# A Helical Minibinder for the PINIT Domain of PIAS1

Target, the PINIT domain of the human E3 SUMO-protein ligase PIAS1: HLTSALHPVHPDIKLQKLPFYDLLDELIKPTSLASDNSQRFRETCFAFALTPQQVQQISSSMDISGTKCDFTVQVQLRFCLSETSCPQEDHFPPNLCVKVNTKPCSLPGYLPPTKNGVEPKRPSRPINITSLVRLSTTVPNTIVVSWTAEIGRNYSMAVYLVKQL

Starting minibinder, 72 residues: MSEVDRLVRRYGLSAEQAEELRHLQRDMIKAARRAQAIIEEAGDPEEGRRAFNRALRFIEEILERQVDGFVQ

Computed backbone of the complex, before any changes:
């Protein structure tokens, strides 16, 4: 079939590397949020499991030297446009809401407009969801993503295990 | 009585769930002890002790959140 000679419909989507993180693993490869559903509001569910080694990497990375305790090995959620021509920057779908293991994930709020007539913008950046992730090898983690469909734009989601440098 | 023992009793956790929590707790405490040693080697043992006490509370919160995953 002639369409097999065109670019494949399995987009090889890549997100831009982040300068202060080492990539340790790809827990969910970049996956299109698009569906054949004609409804404006969309929702989909993803799941991933951690291996015993990954649980240990996170739990052993506790850092107490700052004002708050946190982990330097982190589970990081990212969104981008479903474009394959170049590595993509972080870009949230419109009206994005995320739940991890049924709990709402805090996302950056819309910035106030700097001038009259300028619409508010939501800064898109990687989301550290480690505090919502179950550090378990026996219970999978679930991510429910809801957003508003946008004509002419498709979005993808990925989940990475990273080390903050 | 350890924090894991308290959670097992309160939520009726299985032996497998309890062992998972104990393993997680031990890993996090070990990491916090290593971090404490670094602070104390830098010459501030009082801050090392305070930081470790904060870590114990953080660890307790993490263990409780894992239990939420078991009982949902």

The site has two main parts. One stretch of the target, from Ser59 to Phe71, presents the nonpolar side chains of Met62, Ile64, Cys69 and Phe71 to the binder's second and third helices. The other, a loop around target Arg134, Leu135 and Ser136, offers both side-chain surface and backbone groups available for hydrogen bonding.

All structures and binding effects described here are computed and would need confirmation by experiment. Each mutant is made from the best design so far, called the working design.

## 1. A55V/F58G

Both substitutions lie in binder helix 3, where Ala55 touches target Ile64 and Phe58 spreads across target Met62, Cys69, Asp70 and Phe71. In predicted binding, the pair leaves the binder about on par with the starting design, which is retained.

Gly58 only grazes target Cys69, while Val55 reaches both Ile64 and Cys69. The larger valine may partly make up for the missing ring, although contacts also shift elsewhere.

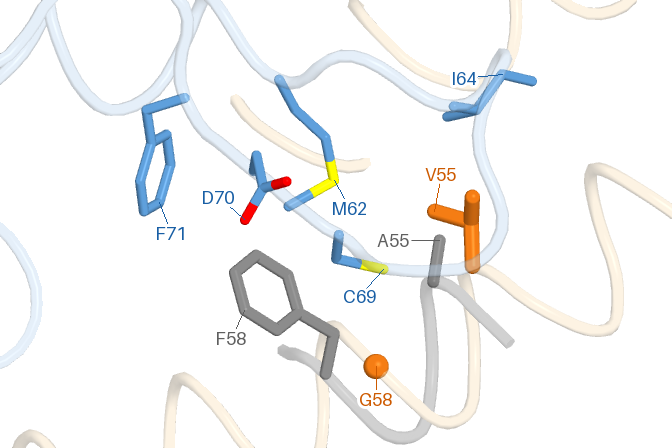
A55V/F58G beside target Met62, Ile64, Cys69 and Phe71, with old side chains in gray, new ones in orange and target residues in blue. Dashes in these pictures mark polar contacts in a single prediction; only those that persist from model to model count as bonds in the text.

## 2. G69W

Binder Gly69, near the end of helix 3, makes only glancing contact with target Arg134 and Val139. With tryptophan here, predicted affinity improves, and G69W enters the working design.

Trp69 lies against target Arg134. An indole ring offers a broad, electron-rich face to an arginine side chain, so the gain probably comes from covering surface that glycine cannot reach.

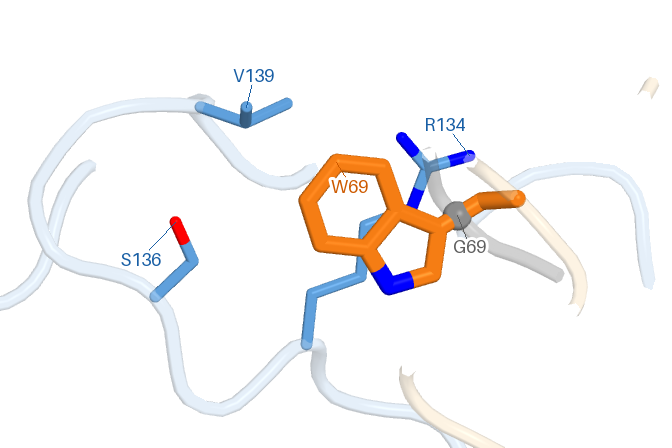
G69W with target Arg134, Ser136 and Val139.

## 3. Q66E/W69R

In helix 3, binder Gln66 rests against target Arg134 and Leu135 and hydrogen-bonds to the Leu135 backbone, while binder Trp69 covers Arg134. Provided both substitutions are present, the binder's hold is expected to loosen greatly. Neither is kept.

The mutant cannot be placed reliably on the target. Arg69 could repel target Arg134, and Glu66 could disturb the backbone bond, but this pair does not separate those effects.

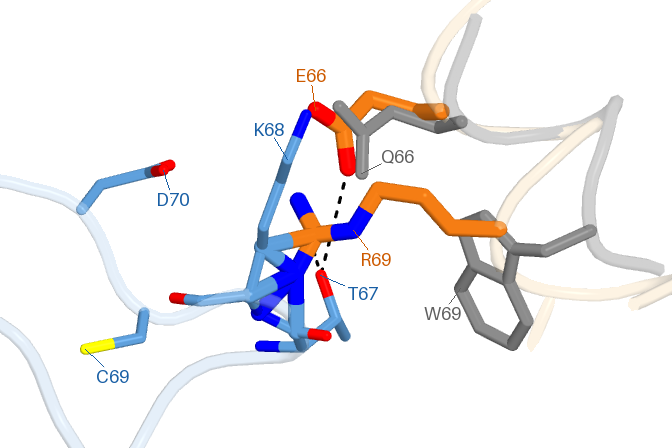
Q66E/W69R with target Thr67, Lys68, Cys69 and Asp70, the previous binder overlaid on the mutant.

## 4. Q66E

Binder Gln66, the partner of the target Leu135 backbone, now changes alone. As modelled, Q66E makes the binder far inferior to the working design, and glutamine stays.

Again no dependable binding geometry emerges, so this substitution suffices for a large loss. Glutamate has nearly the shape of glutamine, but its side chain is charged and cannot donate a hydrogen bond. The target loop probably favors a neutral amide here.

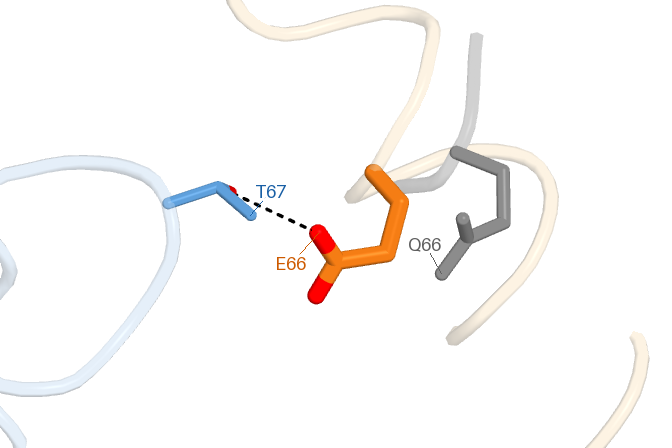
Q66E with target Thr67, the previous binder overlaid on the mutant.

## 5. A32Y/W69D

Binder Ala32, in helix 2, sits at the fringe of target Met62 and Ile64, and binder Trp69 lies on target Arg134. With A32Y/W69D, computed affinity worsens, and the pair is set aside.

Tyr32 meets target Ile64, while Asp69 still touches target Arg134 and forms a salt bridge with target Lys103. Among other shifts, binder Ile39 and Ala51 lose target Ile64, and binder Ala31 loses target Ser60. An exposed salt bridge may be a poor exchange for the indole, or the tyrosine may displace its neighbors.

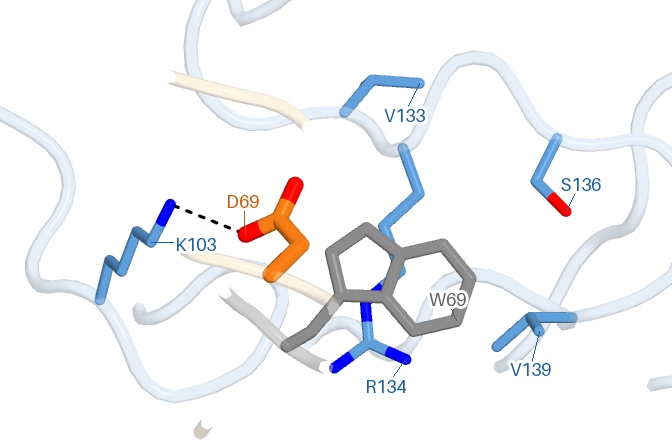
W69D with target Lys103, Val133, Arg134, Ser136 and Val139.

## 6. A51M

The methyl group of binder Ala51, in helix 3, touches target Ile64. With methionine in its place, the binder's hold is predicted to weaken sharply, so alanine remains.

The complex is too uncertain for contacts to be assigned. Binder Ala35, Ile39 and Ala55 also gather around target Ile64 in the starting design, which suggests there is little room for a long side chain.

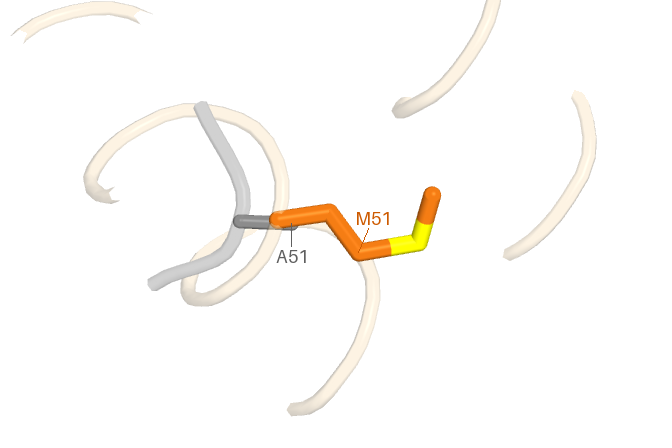
A51M, with the previous binder overlaid on the mutant and no target residues drawn.

## 7. E16T

Binder Glu16, in helix 2, just brushes target Thr138. In terms of predicted binding, E16T leaves the binder roughly level with the working design, and it is not adopted.

Thr16 has no persistent partner on the target. The position appears peripheral, with little depending on its charge or reach.

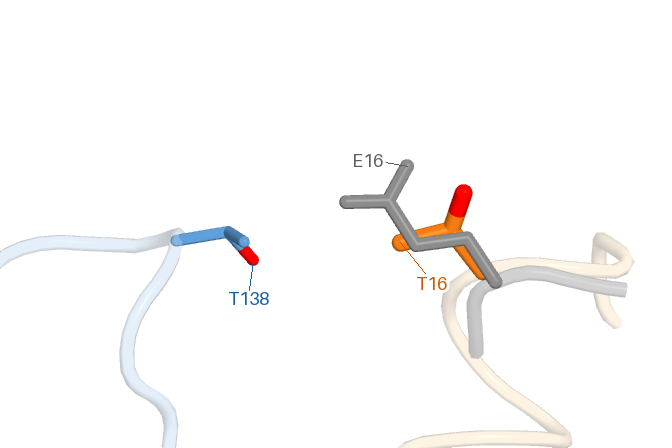
E16T with target Thr138.

## 8. D27L/Q66V

Binder Asp27, in helix 2, hydrogen-bonds to target Ser59, and binder Gln66 to the backbone of target Leu135. When both become nonpolar, predicted affinity falls steeply. The working design is unchanged.

The binder docks differently, with Leu27 against target Glu43, Thr44, Cys45 and Val144, and Val66 skimming target Thr142. Neither new side chain can hydrogen-bond, so the pair plausibly removes interactions that set the original orientation.

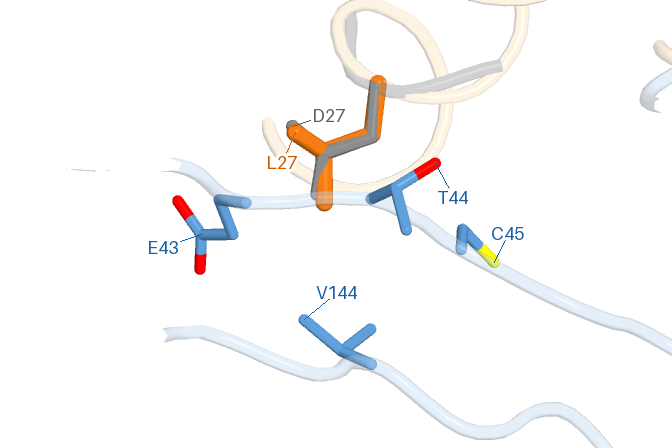
D27L with target Glu43, Thr44, Cys45 and Val144, the previous binder overlaid on the mutant.

## 9. M28I/A31Y/F58S

In binder helix 2, Met28 contacts target Ser59, Met62 and Phe71, and Ala31 contacts target Ser60. From helix 3, binder Phe58 covers target Met62, Cys69 and Phe71. With all three substitutions present, the modelled hold loosens greatly, and none is kept.

No trustworthy arrangement of the complex results. Branching at position 28, bulk at 31 and polarity at 58 could each disturb the nonpolar center. Loss of the ring need not be the cause, since A55V/F58G is tolerated.

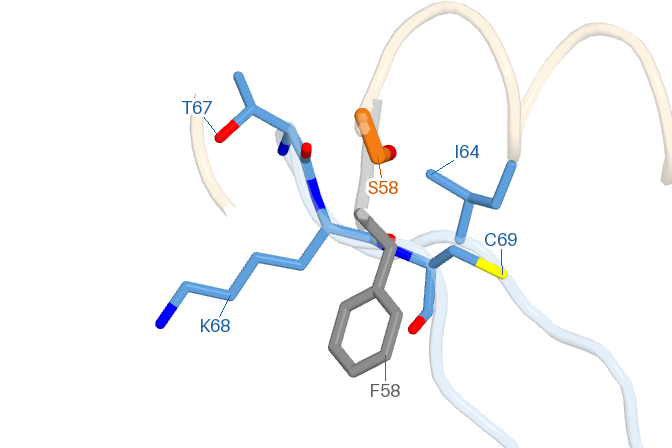
F58S with target Ile64, Thr67, Lys68 and Cys69, the previous binder overlaid on the mutant.

## 10. A32L/R65Q

Binder Ala32 borders target Met62 and Ile64, while binder Arg65, in helix 3, leans on target Ser131 and hydrogen-bonds to its backbone. The pair is predicted to bind about as well as the working design and is not carried forward.

Leu32 reaches target Ile64, Gln65 preserves the backbone bond, and binder Gln72 gains a hydrogen bond to target Thr102. Position 65 seems not to need a charge, and the added contacts bring no evident net benefit.

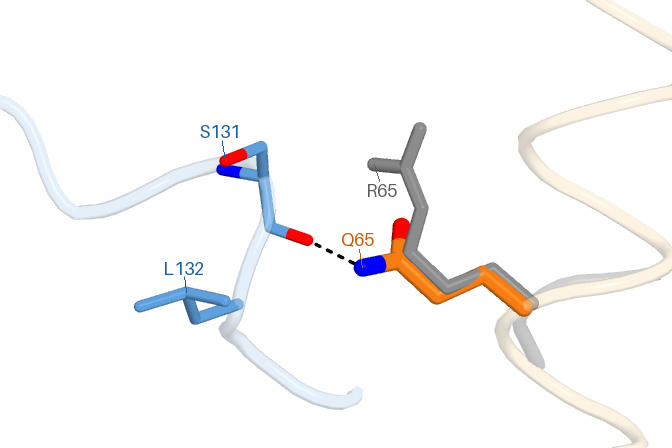
R65Q with target Ser131 and Leu132.

## 11. M28V/R65H

Binder Met28 lies among target Ser59, Met62 and Phe71, and binder Arg65 bonds to the target Ser131 backbone. With M28V/R65H, computed affinity drops severely, and both are discarded.

The binder's placement becomes uncertain. Because position 65 accepts glutamine, suspicion falls on Val28, which is short and, like isoleucine, branched next to the backbone. Neither branched residue is tested alone, however.

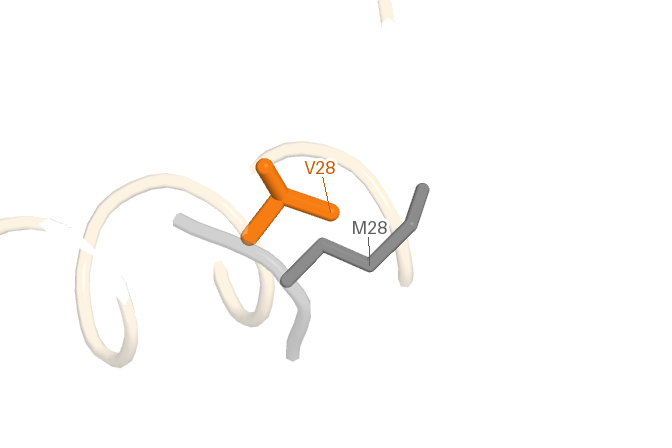
M28V, with the previous binder overlaid on the mutant and no target residues drawn.

## 12. D27N/I62R

Binder Asp27 hydrogen-bonds to target Ser59, and binder Ile62, in helix 3, touches target Phe71. Provided both substitutions are present, the hold is expected to tighten. They join G69W in the working design.

Asn27 keeps the bond to target Ser59. Arg62 retains contact with target Phe71, extends to Leu135 and hydrogen-bonds to the Val133 backbone. Its hydrocarbon stem may stand in for isoleucine while its polar tip engages the loop, though removing the charge at position 27 may also contribute.

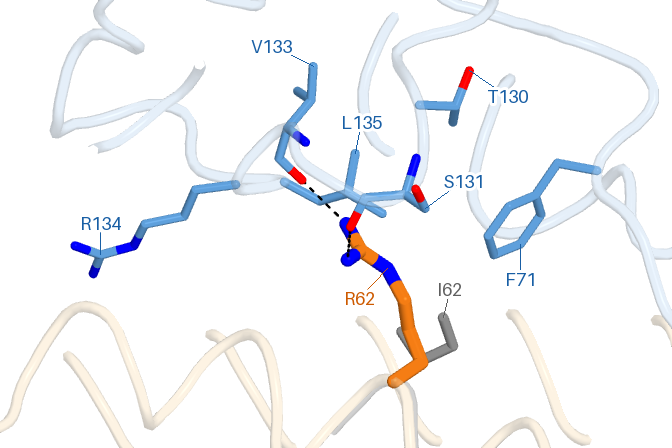
I62R with target Phe71, Val133, Arg134 and Leu135.

## 13. E16T/M28H/R65A

Binder Glu16 grazes target Thr138, binder Met28 contacts target Ser59, Met62 and Phe71, and binder Arg65 bonds to target Ser131. In modelled binding, the mutant is about on par with the working design, which stands.

His28 keeps the methionine's partners and adds a hydrogen bond to the target Ser59 backbone, so methionine appears replaceable. Thr16 and Ala65 make no lasting contact, and binder Arg62 loses target Val133 and Leu135. New interactions of binder Gln66 with the target Val133 backbone and binder Trp69 with target Lys103 may offset the losses.

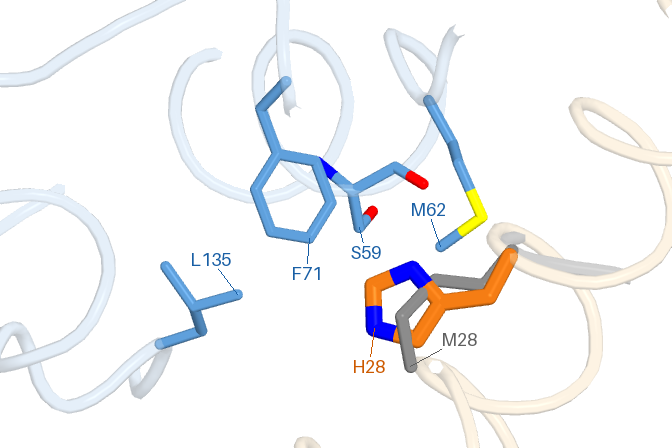
M28H with target Ser59, Met62, Phe71 and Leu135.

## 14. N27D/W69G

Binder Asn27, bonded to target Ser59, and binder Trp69, lying on target Arg134, revert to their starting identities. Predicted affinity worsens greatly, so asparagine and tryptophan stay.

No reliable complex is obtained, although the mutant differs from the starting design only by I62R. Arg62 may therefore be useful only with support from Asn27, Trp69 or both.

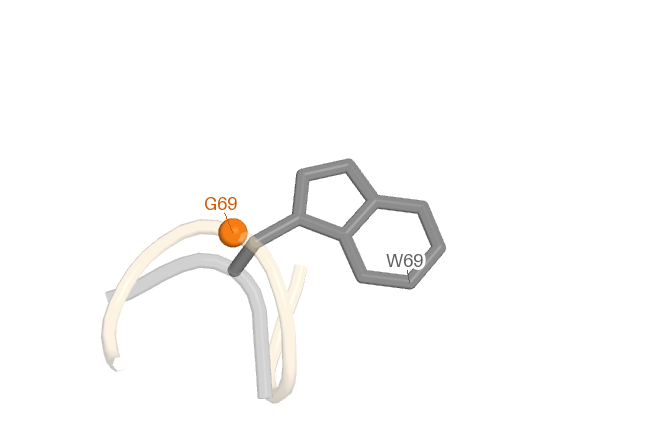
W69G, with the previous binder overlaid on the mutant and no target residues drawn.

## 15. K30E/I38E/E47R

Binder Lys30 and Ile38, in helix 2, and Glu47, in helix 3, have no consistent partners on the target. With the three substitutions in place, the hold is predicted to tighten, and all are kept.

Arg47 hydrogen-bonds to the backbone of target Ser65, possibly securing the loop beside Ile64. Glu30 and Glu38 remain outside the interface, so contacts cannot explain any part they play, and the gain belongs to the set.

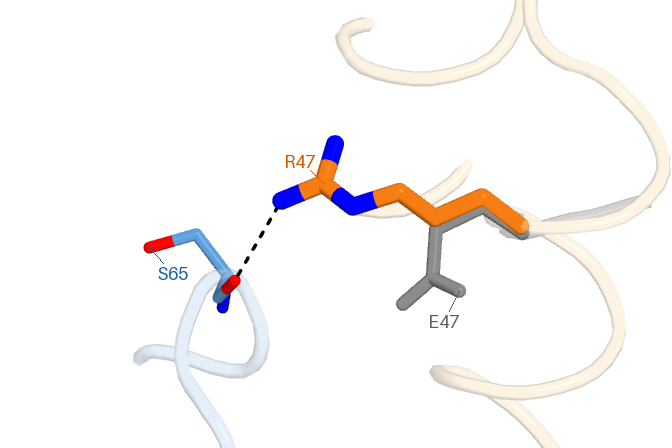
E47R with target Ser65.

## The final design

The best design overall is mutant 15, which carries D27N/K30E/I38E/E47R/I62R/G69W. It is predicted to bind far better than the starting design, and its interface is modelled with confidence.

Final sequence: MSEVDRLVRRYGLSAEQAEELRHLQRNMIEAARRAQAEIEEAGDPERGRRAFNRALRFIEERLERQVDWFVQ

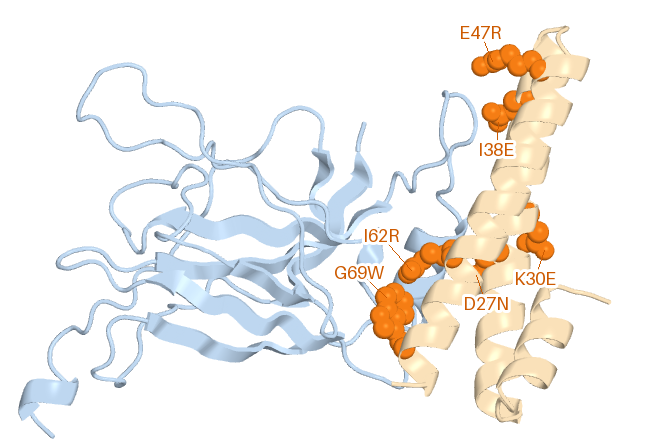
The whole final complex, with the target in pale blue, the binder in pale orange and side chains that differ from the start as orange spheres.

## What PIAS1 wants from a binder

The predictions favor a closely fitted, largely nonpolar center. Binder Met28 and Phe58 cover target Met62 and Phe71, with a small residue at binder position 51 beside target Ile64. Histidine at 28 and glycine at 58 are tolerated in the combinations tried.

Around this center, they favor side chains that hydrogen-bond to the target's loop backbones. The neutral amide of binder Gln66 at target Leu135 has the clearest support. Binder Arg62 helps together with Asn27, and Arg47 together with Glu30 and Glu38. A broad aromatic side chain, binder Trp69 against target Arg134, helps on its own, while binder positions 16 and 65 appear permissive.

The predictions disfavor glutamate at binder position 66, methionine at 51, and Arg62 when both Asn27 and Trp69 are absent. Less certainly, because the evidence comes from combined substitutions, they argue against valine or isoleucine at 28, nonpolar residues at both 27 and 66, tyrosine at 31 or 32, and a charged residue in place of Trp69.